# Designing a nanobody against a probable molybdenum cofactor guanylyltransferase

An aspartate stood out on one helix of the target, a charged side chain next to a patch of alanines and an isoleucine. The target was a probable molybdenum cofactor guanylyltransferase from Planctomycetota, possibly just one domain of it, and the binder was a nanobody of 117 residues. All structures and binding effects here were predicted rather than measured, and they may be mistaken.

Target sequence: MAPPRSLALRVGAVVLCGGRSSRMGTSKALLPVGREVMLQRVCRVLAPLVHTITVVAAEGQELPDLSNEWLSTTTSRPLSCMSREMLAGDEPFIRVVRDPVECRGPLAGLAVGLADLLGEVDCVYVSACDTPLLRPEFVAAMIDSLEGAEIAVPFDGQFHHPLAAVYRISVLPRIEELLAADRLRPVYLFEKCRTREIPVADLRRVDASLDSLCNANTPEEYASVLARLVGEETP

Starting nanobody: QVQLQESGGGLVEAGGSLRLSCLGSGLDFKFYVMGWFRQAPGKEREFVASITSILRITNYADSVKGRFTISRDNAKNTVYLQMSSLKPEDTAVYYCAGSGYTGGRVWGQGTQVTVSS

The predicted pose of the binder on its target:
């Protein structure tokens, strides 16, 4: 007799934090966003939705407090039973791994993050650290969209959003092949795998303004993000 | 934490209909994949239907496709199983289940459905 079907995938998160954009003049991970910094806000939004978070950082990159103590005192939303159990344990809910080779693009960062989570999760939601308007409903919709595919990625008809996407752990060997062949663009991975392109129009049903895809890459974008967040904190 | 309570089971004649409800408690209910399982006497628990958290994508066991419909009302923290064209083979204890994306699963206590021939 067959065992009961798994009801849901075990999902981790990978946050790629090693973006050293000179356009901002400082590390984006540490830019203030209300009472927290950019990286903390992204991790706080992801934490109740996932089993664990791996932050992929550059060698020597300064990072904010990501401890279980910080996380348990800053979230107002109840975590799942599994997440609360991990916060009470000795192991960090948010882990940091350092990528010593920074010049190889997002596939290299993704490979580092996936390798850290081997054997622990079925798939990961991948985020950049510069999406401070990330909505939990967007993340859940992307996870729902994976179904039987290996990758679910937002697509606007021209461009994919590979750092707002879900990847099965099992894609790691294909990423390693691409990196060994010096084929660094995420589109090469999407072509090698069973990929669902999720129209961004469909995602507007859960995130009407596509806030989750708004990057803070420039000072102007960052100022715009701060202006929008004032509305969240003001009655 | 999520707690689940089923209701709506009972005795029904073959060809009849029944609606099961599962009430959840917990503030994060809308981020749970919800489902129904059943266990007939002497058999292992088997999957019946599931519905995803946000997009409400449904899945059904082949044995119930076209006869059963799963739905959810996140405002009421409730998931439903509408059962139609019931057969004696559908007799079982029906369990509501929920899982967040962490892989853990919460079960209800079960509700008996008996389909008489």
């Amino acid at each position: 007799m067959a065992p009961p079907r798994s009801l849901a995938l075990r999902v981790g998160a990978v946050v790629l934090c090693g973006g050293r954009s000179s356009r901002m003049g400082t590390s984006k991970a540490l830019l203030p966003v209300g009472r927290e910094v950019m990286l903390q806000r992204v991790c706080r939004v992801l934490a109740p939705l996932v089993h664990t978070i791996t932050v992929v950082a550059a060698e020597g990159q300064e990072l904010p407090d990501l401890s279980n103590e910080w996380l348990s005192t800053t979230t107002s939303r109840p975590l799942s039973c599994m997440s609360r159990e991990m916060l009470a344990g000795d192991e960090p809910f948010i882990r940091v791994v350092r990528d010593p080779v920074e010049c190889r693009g997002p596939l290299a960062g993704l490979a580092v993050g996936l390798a850290d989570l081997l054997g622990e999760v079925d798939c990961v939601y991948v985020s950049a650290c510069d999406t401070p308007l990330l909505r939990p409903e967007f993340v859940a919709a992307m996870i729902d969209s994976l179904e039987g595919a290996e990758i679910a990625v937002p697509f606007d008809g021209q461009f994919h959003h590979p750092l707002a996407a879900v990847y099965r752990i099992s894609v790691l060997p294909r990423i390693e092949e691409l990196l060994a062949a010096d084929r660094l663009r995420p589109v090469y991975l999407f072509e090698k795998c069973r990929t669902r392109e999720i129209p961004v129009a469909d995602l507007r049903r859960v995130d009407a303004s596509l806030d989750s895809l708004c990057n803070a890459n420039t000072p102007e974008e960052y100022a715009s993000v701060l202006a929008r967040l004032v509305g969240e904190e003001t009655p | 934490q999520v707690q689940l309570q089923e209701s709506g089971g009972g005795l029904v004649e073959a060809g009849g209909s029944l609606r099961l409800s599962c009430l959840g408690s917990g503030l994060d209910f809308k981020f749970y994949v919800m489902g129904w399982f059943r266990q007939a006497p002497g058999k292992e628990r088997e999957f019946v239907a599931s519905i995803t958290s946000i997009l409400r994508i449904t899945n059904y066991a082949d044995s119930v496709k076209g006869r059963f419909t799963i739905s959810r009302d996140n405002a009421k923290n409730t998931v439903y199983l509408q059962m139609s064209s019931l057969k004696p083979e559908d007799t079982a204890v029906y369990y509501c289940a929920g899982s967040g994306y962490t892989g853990g699963r919460v079960w209800g206590q079960g509700t008996q459905v008996t389909v008489s021939s």

Residues are numbered sequentially along each chain, with no antibody numbering scheme. The aspartate was the target's D144. In the starting model it formed hydrogen bonds with the nanobody's T52 and Y101, in the second and third binding loops (CDR2 and CDR3). CDR1 lay against the target's L49, P136 and E137, while the framework met the target's N-terminal stretch. Each variant below made one or more swaps in the best nanobody design so far.

1. S99A+T102S trimmed two CDR3 side chains. S99 had rested against the target's L7, while T102 had touched H51 and made a backbone hydrogen bond to R10. The variant outperformed the starting design in silico and was carried forward. A99 stayed against L7, and S102 now met the target's V50 and made a backbone hydrogen bond to H51. Alanine may have suited a leucine neighbor better than a polar serine did, but the two swaps could not be judged separately.

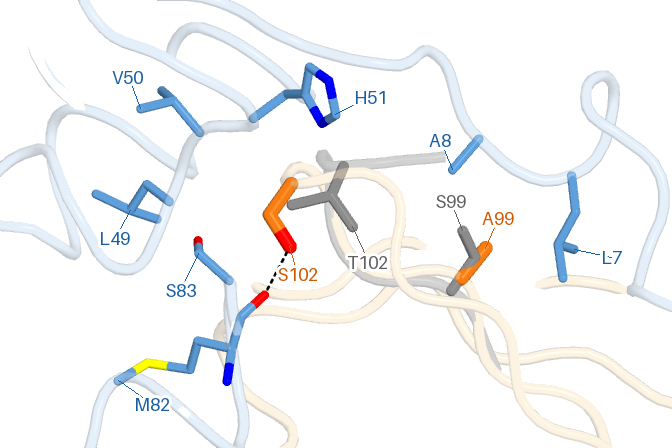
S99A+T102S, with old side chains in gray, new ones in orange, and target residues including L7, V50 and H51 in blue. Only one of the repeated predictions is pictured each time, with dashes for its possible hydrogen bonds; the text goes by what most predictions agree on, which may be fewer bonds.

2. F31L+G98E changed CDR1 and CDR3. F31 had lain against the target's P48, L49 and P136, and G98 had only grazed P3 and L7. This variant scored far below the best design so far and was dropped. It could not be placed reliably on the target, so its contacts were unknown. Losing the aromatic ring or forcing a charged side chain into a glycine's space could each have been responsible.

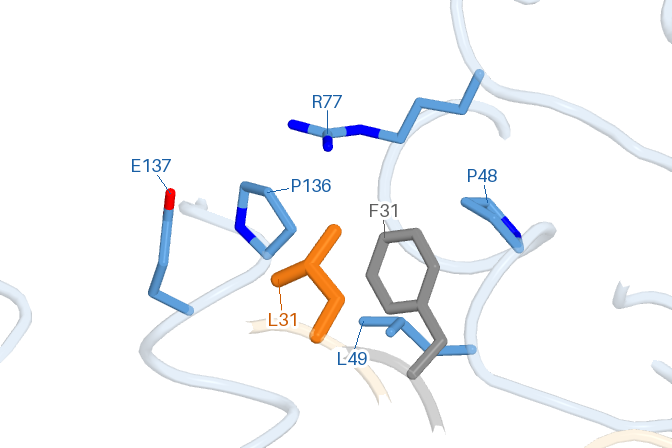
F31L beside the target's P48, L49, P136 and E137.

3. S102L put a larger, nonpolar side chain in CDR3, where serine had touched the target's V50 and made a backbone hydrogen bond to H51. The result was expected to be a much weaker binder, and serine stayed. No dependable binding pose emerged. Since this was the only swap, a reasonable inference was that leucine was too bulky for the space beside that target loop.

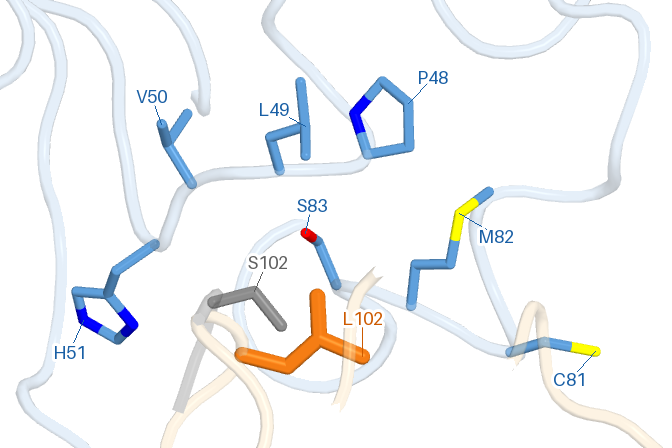
S102L laid onto the earlier design's pose, near the target's V50, H51 and M82.

4. F31L+I54T altered two hydrophobic residues. F31 had covered the target's P48, L49 and P136, while I54 in CDR2 had met A140, A141 and V206, with a backbone hydrogen bond to D144. The pair underperformed badly in silico and was discarded. L31 reached only L49, and T54 lost A140 but kept its other partners. The binder's Y101 also lost its hold on the target's V11. Thinner nonpolar coverage probably loosened the interface, though neither swap could be singled out.

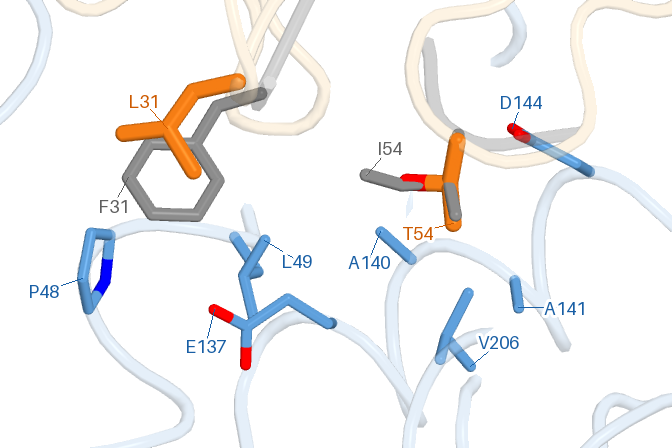
F31L+I54T with the target's L49, A140, A141, D144 and V206.

5. F31M+T52S+A99P involved all three loops. F31 had sat on the target's P48, L49 and P136, T52 had touched and hydrogen-bonded to D144, and A99 had leaned on L7. The variant scored far below the best design so far, and none of its swaps was kept. Its position on the target was uncertain, leaving no contacts to explain the drop. Methionine's flexibility and proline's restriction of the backbone were both possible causes.

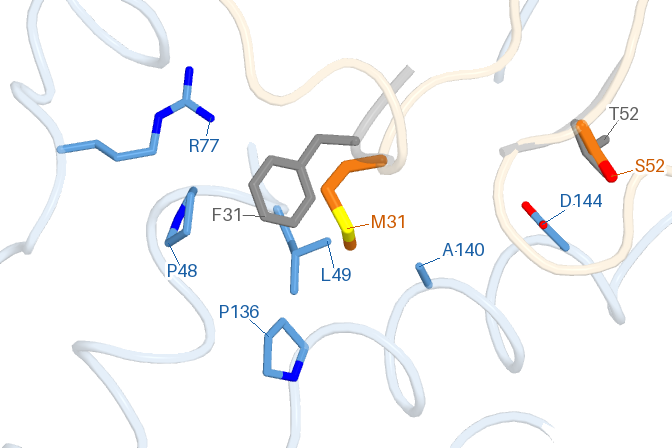
F31M and T52S laid onto the earlier design's pose, with the target's L49, P136 and D144.

6. S53G removed a side chain from CDR2, at a residue that had made a backbone hydrogen bond to the target's D144. This variant was expected to be a stronger binder and became the best design so far. G53 itself only brushed D144. In CDR1, K30 gained contact with the target's E137, and F31 traded P48 for A140. Glycine allows backbone angles that other residues resist, so it may have let the loops settle more comfortably against the helix.

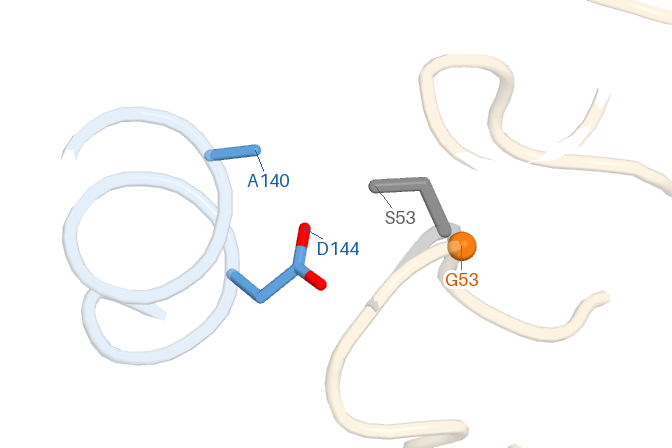
S53G near the target's A140 and D144.

7. S50F introduced an aromatic ring at the start of CDR2, where serine had made only glancing contact with the target's L7. It underperformed in silico by a wide margin and was set aside. F50 did reach the target's P4, but the binder's R105 moved away from A2 and R5. The ring may have displaced the target's N-terminal stretch, costing more than the new contact was worth.

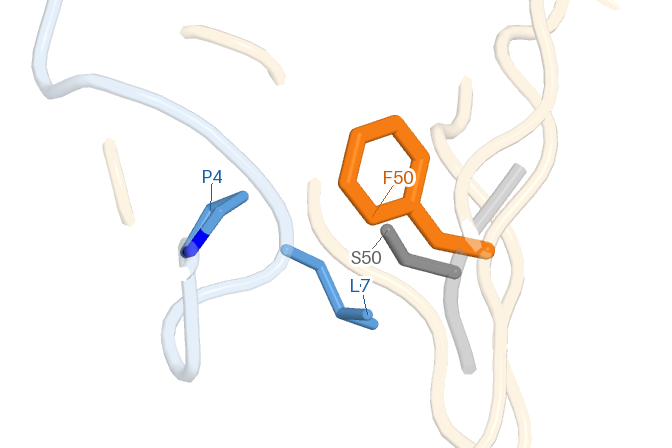
S50F beside the target's P4 and L7.

8. I54F+R105E enlarged a CDR2 residue and reversed a charge in CDR3. I54 had touched the target's E137, A140, A141 and V206. R105 had lain along A2 and P3 and hydrogen-bonded to the backbone of A8, close to the target's similarly charged R5. The variant scored below the best design so far and was not kept. F54 lost A141 and V206, E105 found no steady partner, and the binder's K30 lost its salt bridge to E137. These losses apparently outweighed any relief from charge repulsion.

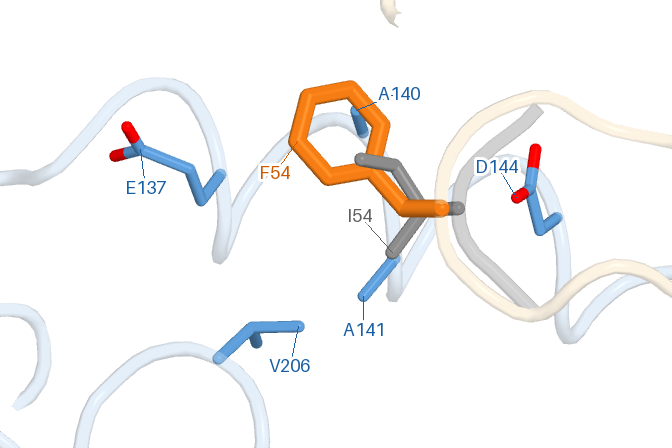
I54F with the target's E137, A140, A141, D144 and V206.

9. L55G+Y101F+R105W changed three contact residues. L55 in CDR2 had covered the target's A141, D144 and S145. Y101 had paired backbones with V11, nestled against A140 and I143, and hydrogen-bonded to D144, while R105 had met A2, P3 and A8. The combination was expected to be a far weaker binder and was abandoned. No trustworthy pose was found. Removing both the leucine side chain and the tyrosine hydroxyl plausibly undermined the contacts around D144, although the bulky tryptophan could also have contributed.

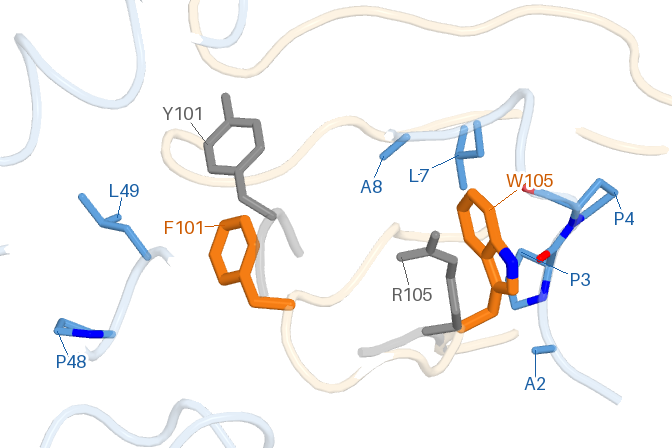
Y101F and R105W laid onto the earlier design's pose, near the target's A2, P3, L7, A8 and L49.

10. I54F+S102T enlarged one residue each in CDR2 and CDR3. I54 had rested on the target's E137, A140, A141 and V206, and S102 had engaged V50 and H51. This pair scored far below the best design so far, which stayed unchanged. The model gave no reliable arrangement of the two proteins, so the cause was unclear. Threonine had fitted at 102 in the starting design, which suggested a problem with the combination.

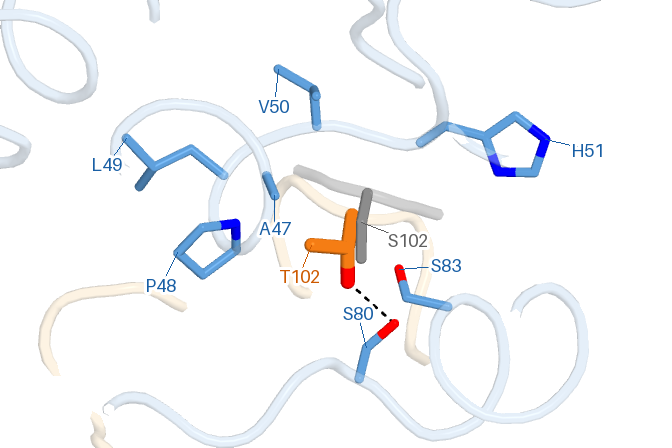
S102T among the target's L49, V50, H51 and S80.

11. Y101R replaced the CDR3 tyrosine that had touched the target's V11, A140 and I143, with hydrogen bonds to D144 and the V11 backbone. The variant underperformed in silico, so tyrosine remained. R101 formed a salt bridge with D144 and still touched V11 and I143, but the backbone pairing and the A140 contact were gone. A complementary charge seemingly could not replace a ring that fitted the nonpolar patch while offering D144 a hydroxyl.

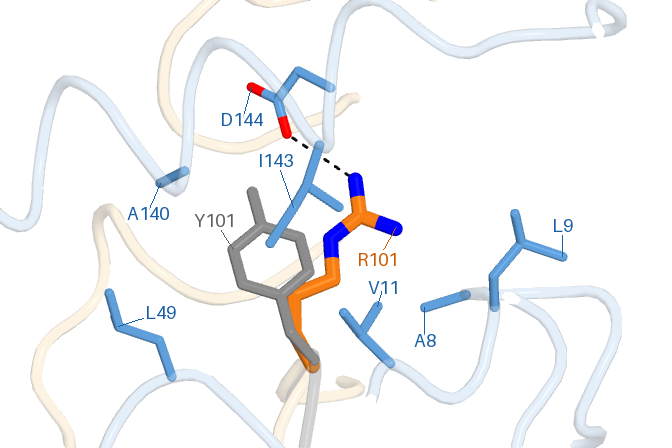
Y101R with the target's V11, A140, I143 and D144.

12. I54F+S102T+R105E combined the swaps of variants 8 and 10. I54 had touched the target's E137, A140, A141 and V206, S102 had met V50 and H51, and R105 had lain by A2, P3, R5 and A8. The trio outperformed the best design so far in silico and replaced it. The pose shifted, and E105 now hydrogen-bonded to the target's S6 and the backbone of L7 and A8. T102 made a backbone hydrogen bond to R10, and F54 covered E137, A140 and V206. The binder's D28 gained a salt bridge to R77 and its N59 a hydrogen bond to E147, while its K30 left E137. Since I54F had fared poorly with either partner alone, T102 and E105 appeared to depend on each other here, perhaps to support the new pose.

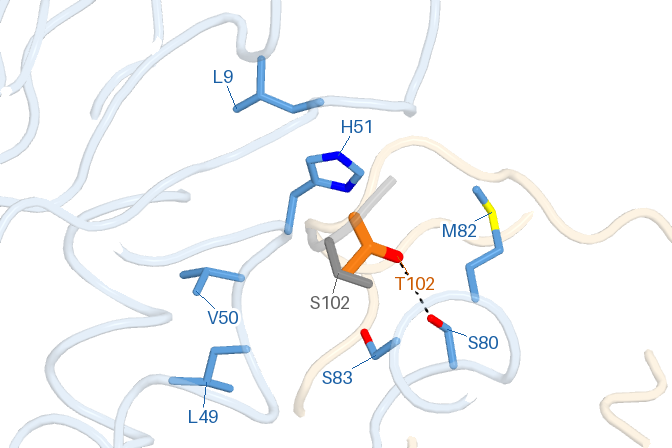
S102T near the target's L9, V50, H51 and S80.

13. K30S shortened a CDR1 lysine that by then had no steady contact with the target. The variant scored about level with the best design so far and was not adopted. S30 found no partner either, although the binder's F37 picked up the target's S6. With the salt bridge to E137 already gone, this position seemed to matter little.

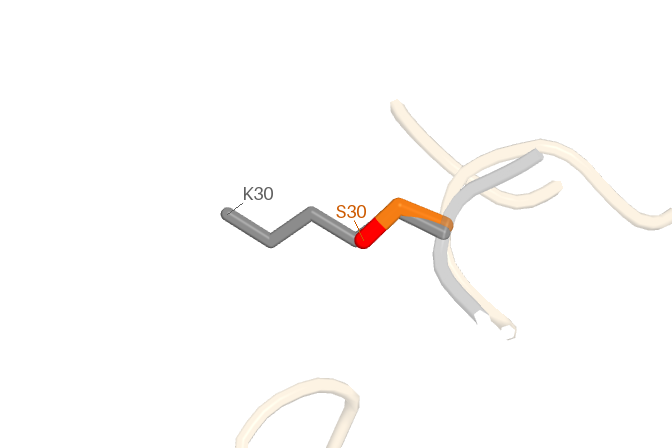
K30S, with no target residue close enough to be drawn.

14. Y32M+G35T+N59S made two swaps in CDR1 and one in CDR2. Y32 had lacked a steady target contact, G35 had skimmed the target's L7, and N59 had hydrogen-bonded to E147. The variant was expected to be a weaker binder and was dropped. T35 pressed against L7, but M32 and S59 held nothing consistently, and the binder's E105 lost its contacts with A8. The missing hydrogen bonds offered a likely explanation, though no single swap could be blamed.

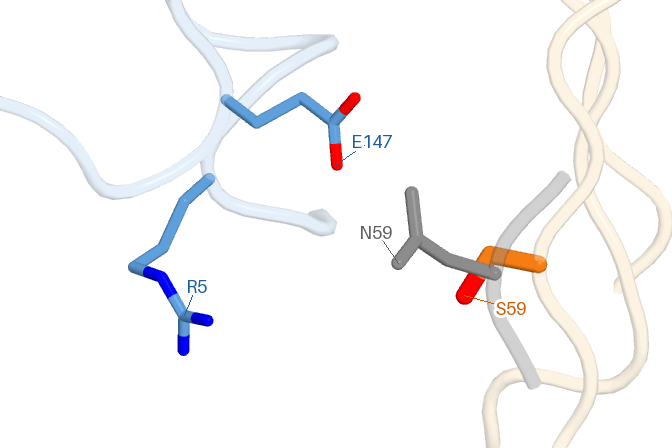
N59S with the target's R5 and E147.

15. G104E added an acidic side chain to CDR3, where glycine had lightly touched the target's A8. It scored above the best design so far and was carried forward. E104 made only faint contact with the target's S80 and M82, while the binder's F37 gained S6 and its T102 gained H51. The glutamate's own contacts did not explain the improvement. It may have acted indirectly by steadying the loop.

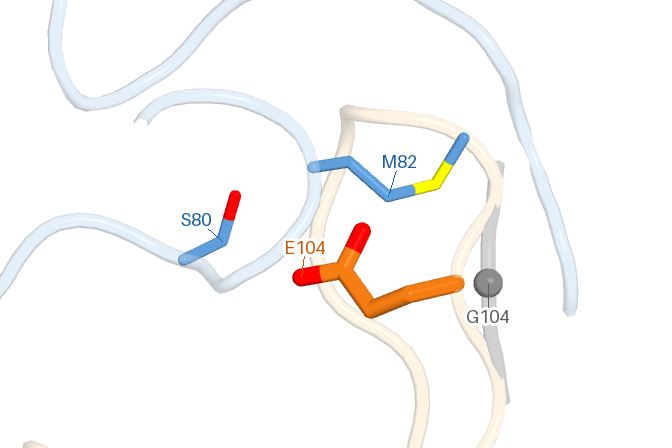
G104E near the target's S80 and M82.

16. F31I exchanged the CDR1 ring for a branched aliphatic side chain. F31 had spanned the target's L49, P136, E137 and A140. The variant underperformed heavily in silico, and phenylalanine stayed. I31 reached only L49, just as leucine had in variant 4. This time the swap stood alone, suggesting that the patch called for the reach and flat face of a ring as well as hydrophobicity.

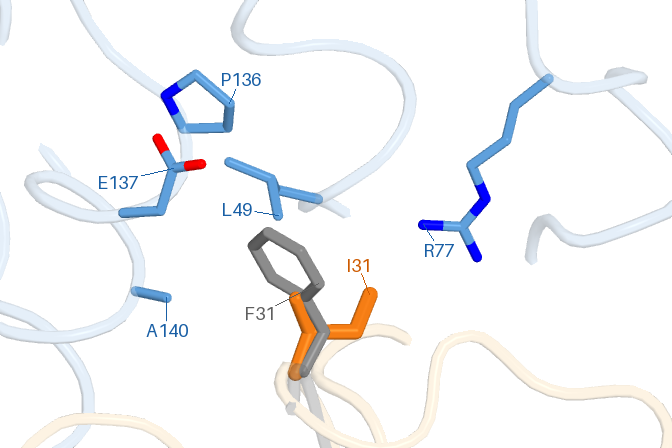
F31I beside the target's L49, P136, E137 and A140.

17. V33Y+F54Y+G98M enlarged a residue in each loop. V33 had grazed the target's L7 and D144, F54 had covered E137, A140 and V206, and G98 had just reached L7. The variant scored far below the best design so far and was rejected. Y54 kept the same partners, while Y33 and M98 made only marginal contact. The binder's F31 lost E137, and its T102 lost H51. These modest changes did not fully explain the drop, though the added bulk may have strained the loops.

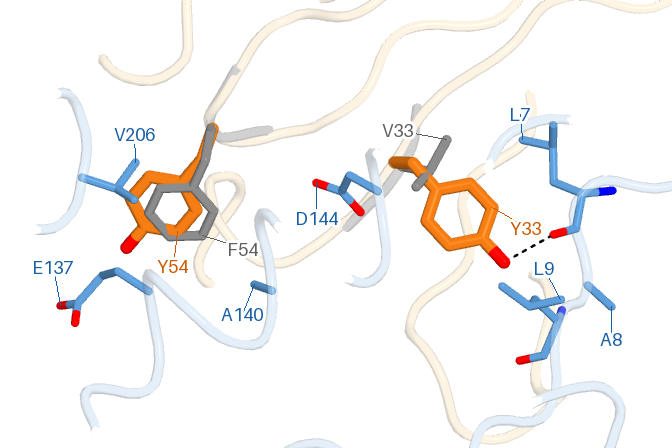
V33Y and F54Y with the target's L7, E137, A140, D144 and V206.

The best design overall was variant 15, which scored far above the starting nanobody and had a confidently predicted interface. It carried S53G+I54F+S99A+G104E+R105E, with position 102 back at its original threonine.

Final nanobody: QVQLQESGGGLVEAGGSLRLSCLGSGLDFKFYVMGWFRQAPGKEREFVASITGFLRITNYADSVKGRFTISRDNAKNTVYLQMSSLKPEDTAVYYCAGAGYTGEEVWGQGTQVTVSS

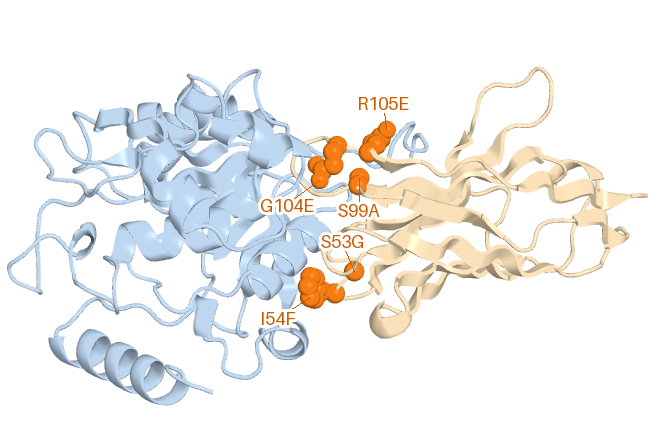
The whole final complex, with the target in pale blue, the binder in pale orange, and side chains that differ from the start as orange spheres.

For this target, the predictions favored two aromatic anchors on the binder. A phenylalanine at 31 spanned the target's L49, P136, E137 and A140. A tyrosine at 101 lay against V11, A140 and I143, paired its backbone with V11, and hydrogen-bonded to D144. Beside them, the binder's T52 met D144, its hydrophobic F54 and L55 covered the surface around A140, A141 and V206, and its N59 hydrogen-bonded to E147, although none of these four was tested alone. Glycine was favored over serine at binder position 53.

Along the target's N-terminal stretch, the favored design relied on CDR3. A small A99 sat against the target's L7, G103 paired backbones with L9, and E105 hydrogen-bonded to S6 and the backbone of L7 and A8. That glutamate was favored only in company with F54 and T102, so swaps that disappointed in pairs were still worth testing together. A second glutamate at 104 helped despite little direct contact.

The predictions disfavored aliphatic replacements for the binder's F31, arginine in place of Y101, and bulky side chains at 50 or 102. Combinations that enlarged G35 or G98 also fared poorly. Overall they favored a binder with rings on the nonpolar patches around the target's A140, small residues facing its L7, and hydrogen-bond partners for its exposed backbone and for D144.